# Reading a nanobody interface on a bacterial methionine sulfoxide reductase

The target is a bacterial peptide-methionine (R)-S-oxide reductase, and the binder is a 116-residue nanobody.

Target sequence: MLFDEATEPPGSSELNHIKEDGTFICTACYLPLFEFEKKYESGTGWPSFYDVIAGRIGTKLDIKLIWPRKEYHCIRCGGHQGHVFSDGPINTTGLRYCNNGLALKFIPVGRVLPELRG

Starting nanobody: QVQLQESGGGLVQPGGSLRLSCAASGDTFSIYSAGWYRQSPGKQRELVATINLFGYTYHVYSVKGRFTISRENAKNAWYLQMNSLKPEDTGVYYCHAELVTIRGSWGQGTQVTVSS

Predicted starting complex, target first:
Amino acid sequence: MLFDEATEPPGSSELNHIKEDGTFICTACYLPLFEFEKKYESGTGWPSFYDVIAGRIGTKLDIKLIWPRKEYHCIRCGGHQGHVFSDGPINTTGLRYCNNGLALKFIPVGRVLPELRG
Amino acid sequence: QVQLQESGGGLVQPGGSLRLSCAASGDTFSIYSAGWYRQSPGKQRELVATINLFGYTYHVYSVKGRFTISRENAKNAWYLQMNSLKPEDTGVYYCHAELVTIRGSWGQGTQVTVSS
């Protein structure tokens, strides 16, 4: 469907349950990509954000699927993150960055961000 | 930039029909997916139907078999034929376009009211 990101069941990611402030970093290279403040419940069963840390992602239109979608990836390492849609919360950016959950690690506020990897 | 304008909403009795139209202008070559969303009072805006640039369609379960999305590429327009309307279909209907740029485009909405 429009937001199928992985073979795992929707709602299976530990990131869906995060309720504390912190930073989500790229699993592959540790570049910070999202802050918790921008996370919201989209009803899709996947981690969702209405905004990204500026300049930290690249996008491309993925036309090879039956449903073309706008892919986004970590700008530093090129690692796939998920897809971005323009049906996000209207009183914010209007965007929904849907993440597969395995592409991010969460660092709670008060912990030191790890050094970039790779 | 892409601008969208809806038309075709109104008041109709249960079991009736309406046809919504969305006209797109501006950089219409940037549209790769088009659709309709609706918002009932007190609820979030929800997807109703989409059609992609290949002509594949998707309809949410609650409208499948009653609503049909279609497109007319020569006019940069898409439509929602709504049959067998029910009171639960009442809401503001918004046309929507996903663009190659990061942001999409929304129409301003057209009211559909299904009431006796």

Residues are numbered sequentially along each chain, without an antibody numbering scheme. Every structure and every change in binding described here comes from computation, and none has been measured.

The site combines target strands, carrying T59, L61, K70, V84 and F85, with loops that include L2, F3, I66 to P68, S86, D87, I90, T93 and L95. The nanobody's CDR2 gathers around target I66, W67 and P68, while Y32 in CDR1 lies against target L61, P68 and K70. CDR3 hydrogen-bonds to target K70, S86 and T93, and framework residues reach target D87 and I90. Each variant is built on the current lead, initially the starting nanobody, and compared with it.

## 1. Y32L/Y56F/R103M

Y32L/Y56F/R103M is predicted to be beneficial for binding, and this variant becomes the current lead. In CDR1, leucine keeps only target L61 of the tyrosine's three partners. In CDR2, F56 keeps target W67 but lets go of I66. In CDR3, M103 trades arginine's hydrogen bond to the target T93 backbone for packing on L95, a natural partner for a nonpolar chain.

Binder E98 also gains a salt bridge with target K70, perhaps because the tyrosine no longer crowds that lysine. No one mutation can take the credit.

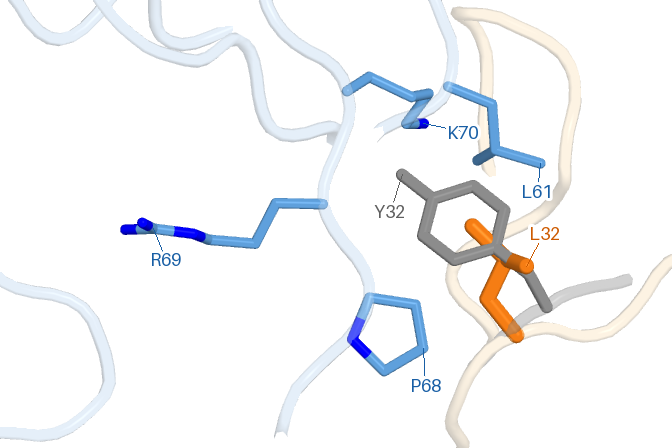
Y32L beside target L61, P68, R69 and K70, with the old side chain gray, the new one orange and target residues blue, as in all the close-ups. The close-ups each come from a single predicted structure, whose polar contacts are dashed; a bond that most other predictions lack is treated as absent in the text.

## 2. S33L/N52E/L99W

The prediction places S33L/N52E/L99W far below the current lead. No reliable pose emerges, so we can reason only from the old contacts. Binder N52 hydrogen-bonds to the target I66 backbone and packs on W67 and P68. Glutamate is longer and lacks the amide's hydrogen-bond donor, which may matter, although positions 33 and 99 also gain bulk.

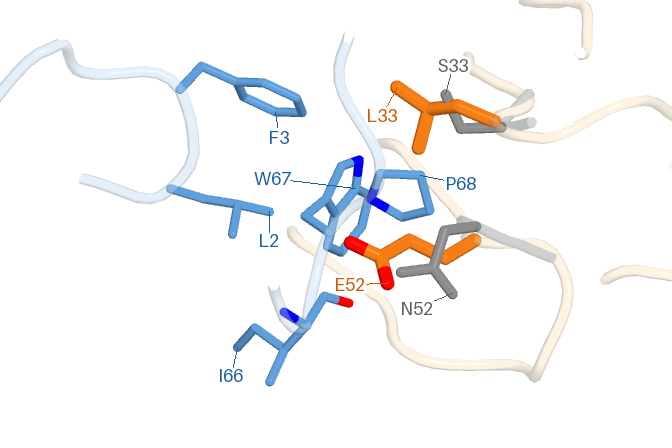
N52E and S33L laid onto the lead's pose, near target I66, W67 and P68.

## 3. N52Y/L99F/G104F

With N52Y/L99F/G104F present, the binder's hold is predicted to loosen sharply. The model cannot place this variant with confidence. Besides N52, it alters two CDR3 residues that bind through their backbone, L99 to target K70 and G104 to target S86. Three new rings may simply not fit.

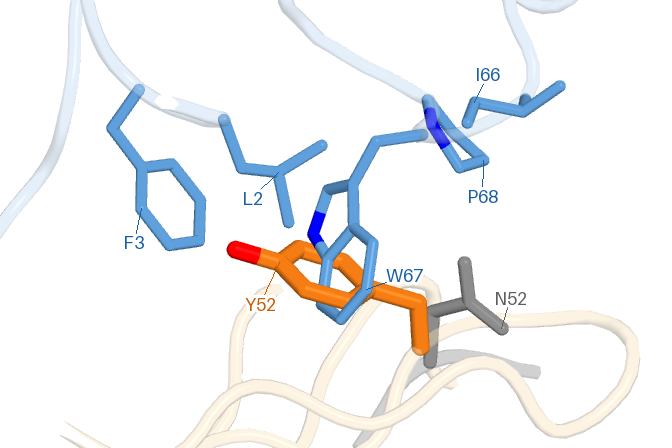
N52Y laid onto the lead's pose, near target I66, W67 and P68.

## 4. F56I/T57P/I102F

Given F56I/T57P/I102F, the nanobody is predicted to bind worse. Binder position 56 shifts from target W67 to I66, while position 57 remains marginal. F102 leaves target T59 and L95 for L61, P68, R69 and K70, losing the backbone hydrogen bond to K70. Binder E98 loses its salt bridge too, suggesting that the ring's new contacts come at the expense of useful ones.

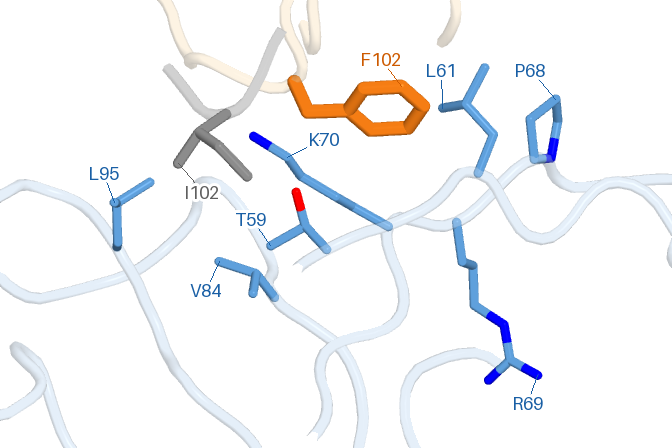
I102F among target T59, L61, P68, R69, K70 and L95.

## 5. T50S/N52D/E98V

T50S/N52D/E98V is expected to be very detrimental to binding. It yields no dependable complex. Binder E98 normally pairs with target K70 and hydrogen-bonds to both the side chain and backbone of S86, none of which a valine side chain can do. CDR2 also loses the N52 amide and the methyl group of T50, a residue that packs on target F3 and W67.

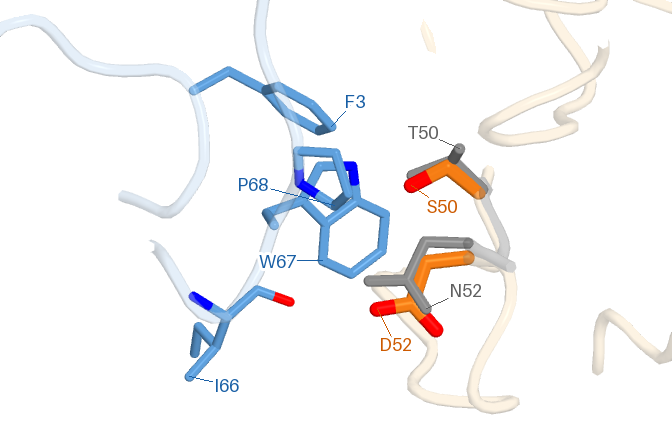
N52D and T50S laid onto the lead's pose, beside target F3, I66, W67 and P68.

## 6. L32F/F54D/E98Y

L32F/F54D/E98Y ranks far below the current lead in predicted binding. Its placement is uncertain. Tyrosine at binder 98 cannot form the salt bridge to target K70, a plausible cause. The variant also enlarges the binder residue on target L61 and replaces the ring on target P68 with a charge.

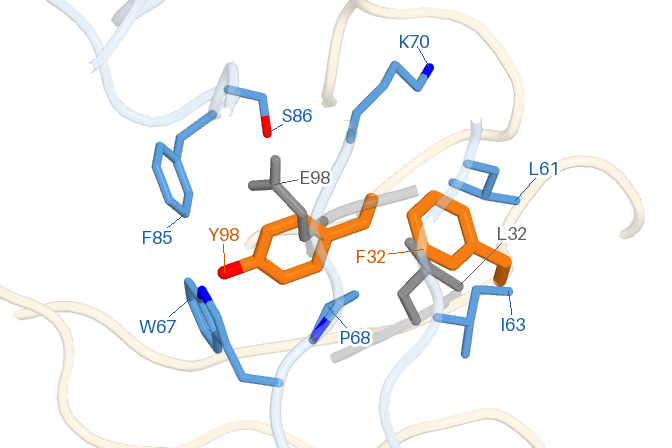
E98Y and L32F with target L61, P68, K70, F85 and S86.

## 7. F54M/L99F/G104D

Once F54M/L99F/G104D is introduced, the modelled grip weakens greatly. No convincing pose is found. Methionine keeps binder 54 nonpolar near target P68, so suspicion falls more on CDR3. Glycine allows a close backbone approach to target S86, which aspartate could obstruct while also bringing negative charge toward target D87.

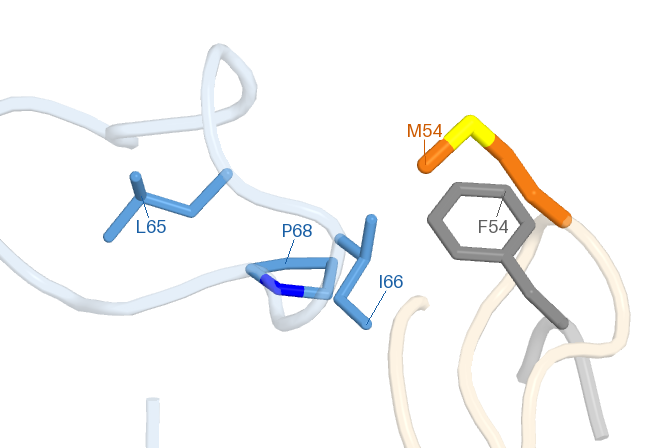
F54M near target L65, I66 and P68.

## 8. L99I/I102V/G104L

A nanobody carrying L99I/I102V/G104L is expected to bind much worse. The model settles on no trustworthy arrangement. Binder 99 and 102, both backbone partners of target K70, change only modestly. G104L is the most drastic change, again suggesting little room beside target S86, though it is not isolated.

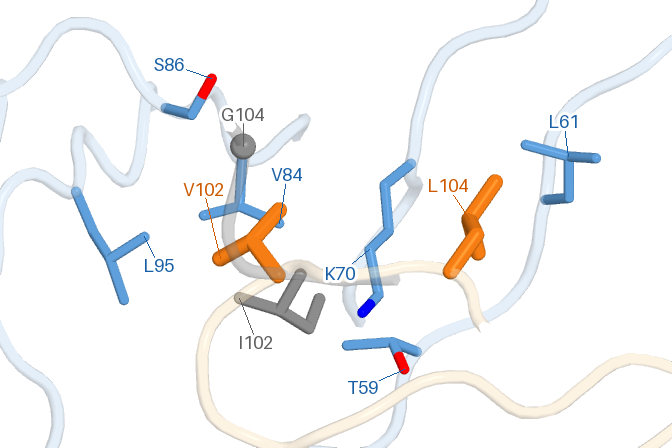
I102V and G104L with target T59, K70, S86 and L95.

## 9. I51W/F56K/G104T

I51W/F56K/G104T is predicted to harm binding severely. The binding geometry is left unresolved. Binder I51 only grazes target W67, so tryptophan there might disturb the nanobody itself, while F56K removes a ring that rests on W67. Once more, the glycine that bonds to target S86 acquires a side chain.

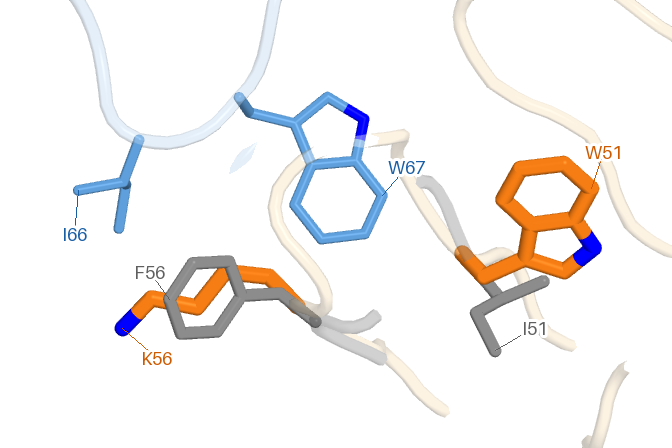
F56K and I51W laid onto the lead's pose, beside target I66 and W67.

## 10. S33Y/T50L/F54Y

The prediction puts S33Y/T50L/F54Y above the current lead, which it replaces. In CDR1, serine hardly reaches target W67, whereas Y33 packs on both W67 and P68. In CDR2, L50 keeps target W67 and exchanges F3 for L2. Y54 makes no steady contact, but binder L32 now touches the target P68 that F54 used to cover.

Fuller nonpolar packing around the tryptophan and proline is a reasonable explanation, though the mutations' separate shares are unknown.

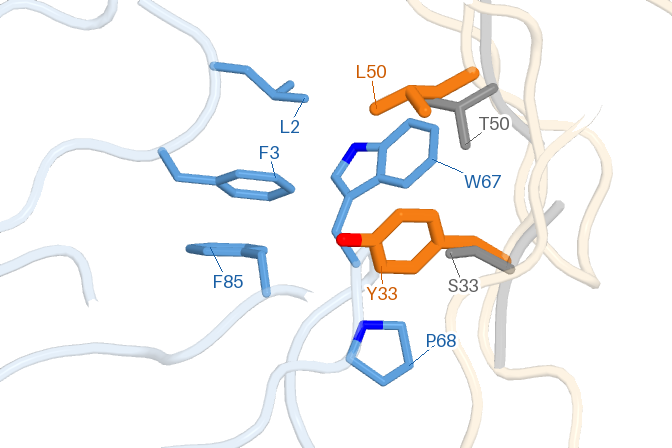
T50L and S33Y around target L2, F3, W67 and P68.

## 11. L32M/I51N/E98T

With L32M/I51N/E98T in place, the hold is expected to slacken drastically. No credible pose results. Threonine is short and uncharged, so it probably cannot span target K70 and S86 as binder E98 does. Altered packing on target L61 and P68 at binder 32, or new polarity at binder 51, may contribute.

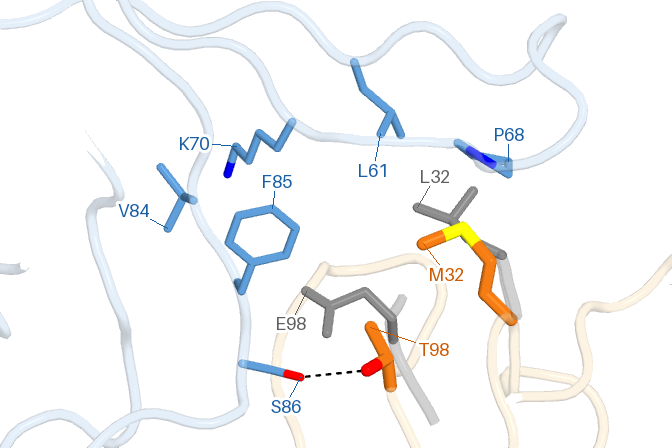
E98T and L32M with target L61, P68, K70, F85 and S86.

## 12. N52E/F56I/E98W

If given N52E/F56I/E98W, the binder is predicted to do far worse. The complex cannot be modelled reliably. Binder F56 hardly touches the target in this lead, so the likelier causes are the two lost polar anchors: N52 to the target I66 backbone, and E98 to target K70 and S86.

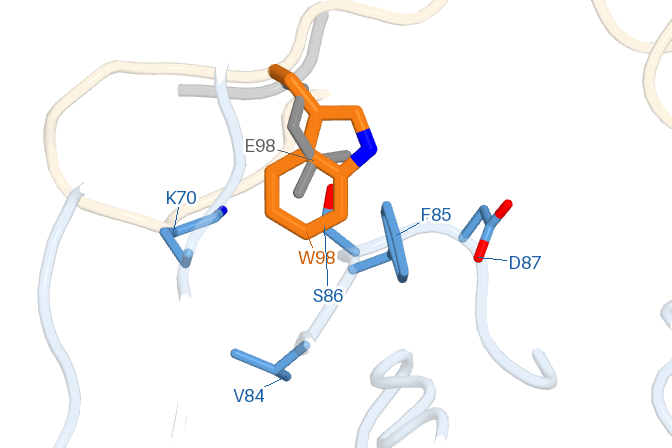
E98W laid onto the lead's pose, beside target K70, F85, S86 and D87.

## 13. L32F/Y33W/V100F

L32F/Y33W/V100F is predicted to be strongly unfavorable. Its pose is doubtful even though binder N52, E98 and G104 are untouched. All three mutations enlarge residues that already pack on target L61, W67 or P68. Overcrowding is a plausible inference, since a nonpolar patch has only so much room.

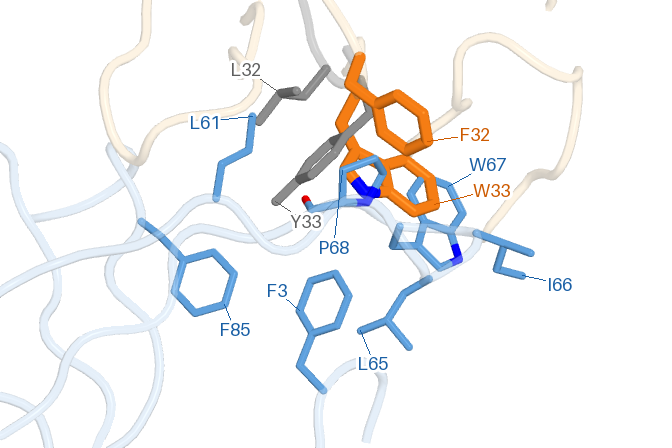
Y33W and L32F laid onto the lead's pose, near target L61, W67 and P68.

## 14. N52S/L99G/M103R

Computed binding for N52S/L99G/M103R falls far below that of the current lead. Binder S52 still touches target W67 but loses the hydrogen bond to I66, and R103 merely brushes target L95, where methionine packs. G99 keeps the backbone bond to target K70, so any cost there is probably indirect, perhaps a floppier loop.

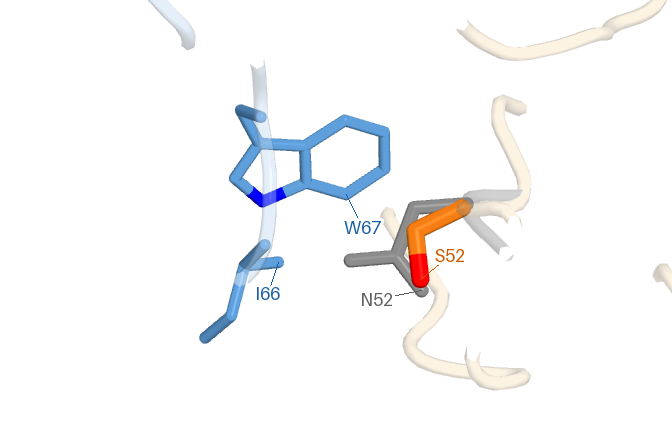
N52S beside target I66 and W67.

## 15. L32I/Y33S/N52F

When L32I/Y33S/N52F is present, the predicted hold loosens greatly. Binder I32 adds target R69 to its partners, but S33 gives up the packing on target W67 and P68. F52 touches target W67 without bonding to I66, and binder L50 loses target L2 and W67. Both packing and anchoring appear to suffer around this loop.

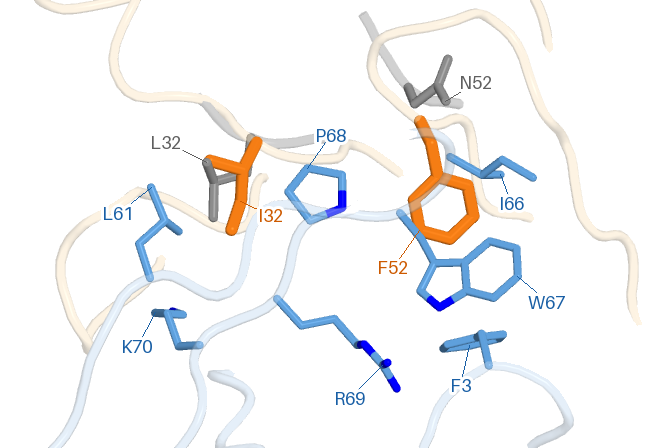
L32I and N52F with target L61, I66, W67, P68 and R69.

## 16. L32I/L50Y/N52F

With L32I/L50Y/N52F, the nanobody is expected to bind worse. Binder I32 keeps target L61 and P68, Y50 keeps L2 but loses W67, and F52 again lacks the bond to I66. The drop is smaller than in variant 15, which shares two mutations. That suggests Y33S costs more than L50Y in this setting.

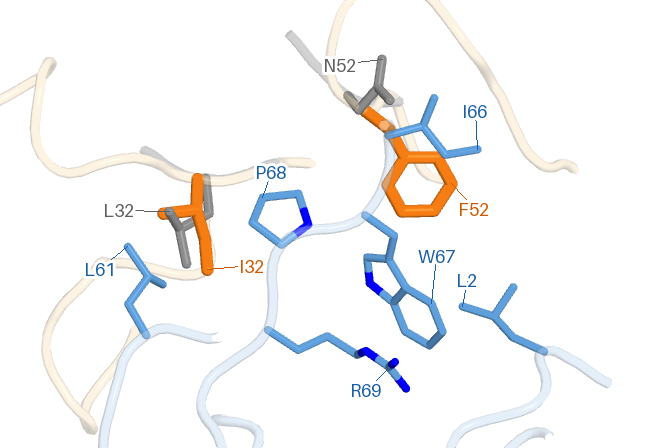
L32I and N52F with target L2, L61, I66, W67 and P68.

## 17. L32Y/Y33S/M103R

L32Y/Y33S/M103R is predicted to be detrimental to binding. It restores three starting residues: Y32 regains target K70, R103 swaps packing on target L95 for the T93 backbone bond, and S33 scarcely reaches target W67. Binder Y54 gains a hydrogen bond to the target I63 backbone and packing on P68, apparently without making up the loss. The result supports the lead's three residues as a set.

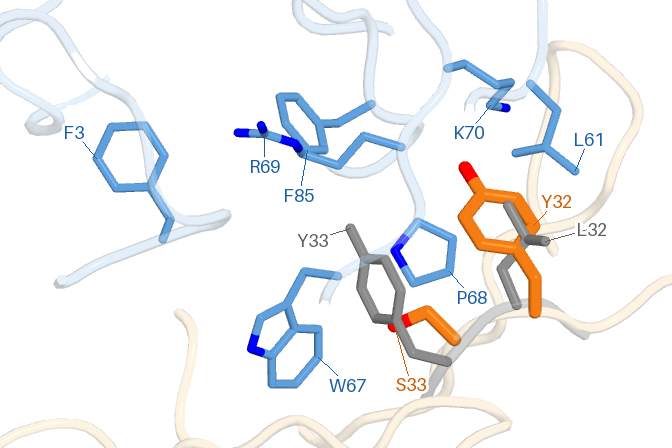
L32Y and Y33S near target L61, W67, P68 and K70.

## 18. Y33E/E98D/I102M

The prediction sets Y33E/E98D/I102M below the current lead. Binder E33 hydrogen-bonds to target W67 but loses P68. D98 keeps the salt bridge and the bonds to target S86, yet sheds its packing on K70, F85 and S86. M102 moves to target V84 and Y97, dropping its backbone bond to K70, and binder G104 and W106 lose their bonds to target S86.

This is the mildest loss among variants altering position 98, possibly because the carboxylate survives.

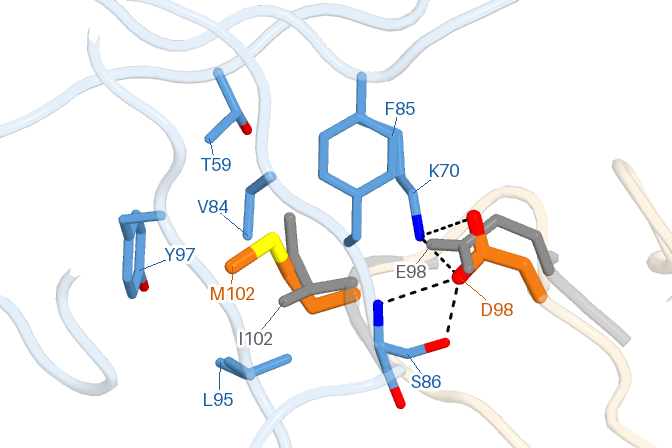
I102M and E98D with target T59, K70, V84, F85, S86, L95 and Y97.

## The resulting design

The best design is variant 10, which carries Y32L/S33Y/T50L/F54Y/Y56F/R103M. It is predicted to bind far better than the starting nanobody, with moderate confidence in the modelled interface.

Final nanobody: QVQLQESGGGLVQPGGSLRLSCAASGDTFSILYAGWYRQSPGKQRELVALINLYGFTYHVYSVKGRFTISRENAKNAWYLQMNSLKPEDTGVYYCHAELVTIMGSWGQGTQVTVSS

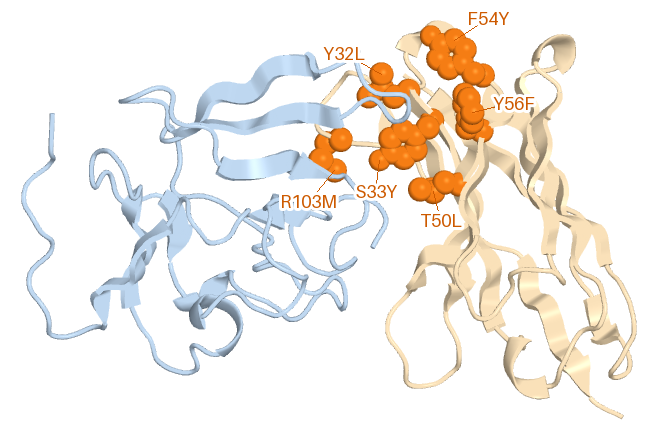
The whole final complex, with the target pale blue, the binder pale orange and side chains that differ from the start as orange spheres.

## What this target wants

Because mutations always come in threes, each preference is an inference. The predictions favor two polar anchors on the binder: asparagine at 52 for the target I66 backbone, and glutamate at 98 for target K70 and S86. They also favor keeping CDR3's backbone bonds to those same two residues, with L99, I102 and G104 unchanged. Binder Y37, H96 and W106 add contacts to target S86 and D87 but are never varied.

Around these anchors, the predictions favor well-fitted, largely nonpolar side chains: leucine at binder 32 on target L61 and P68, tyrosine at 33 on W67 and P68, leucine at 50 on L2 and W67, and methionine at 103 on L95. The contacts show no clear benefit from binder Y54 or F56. The changes to avoid, by these predictions, are replacing either anchor, giving binder 104 a side chain, cutting 33 back to serine, and crowding several larger rings against target L61, W67 and P68.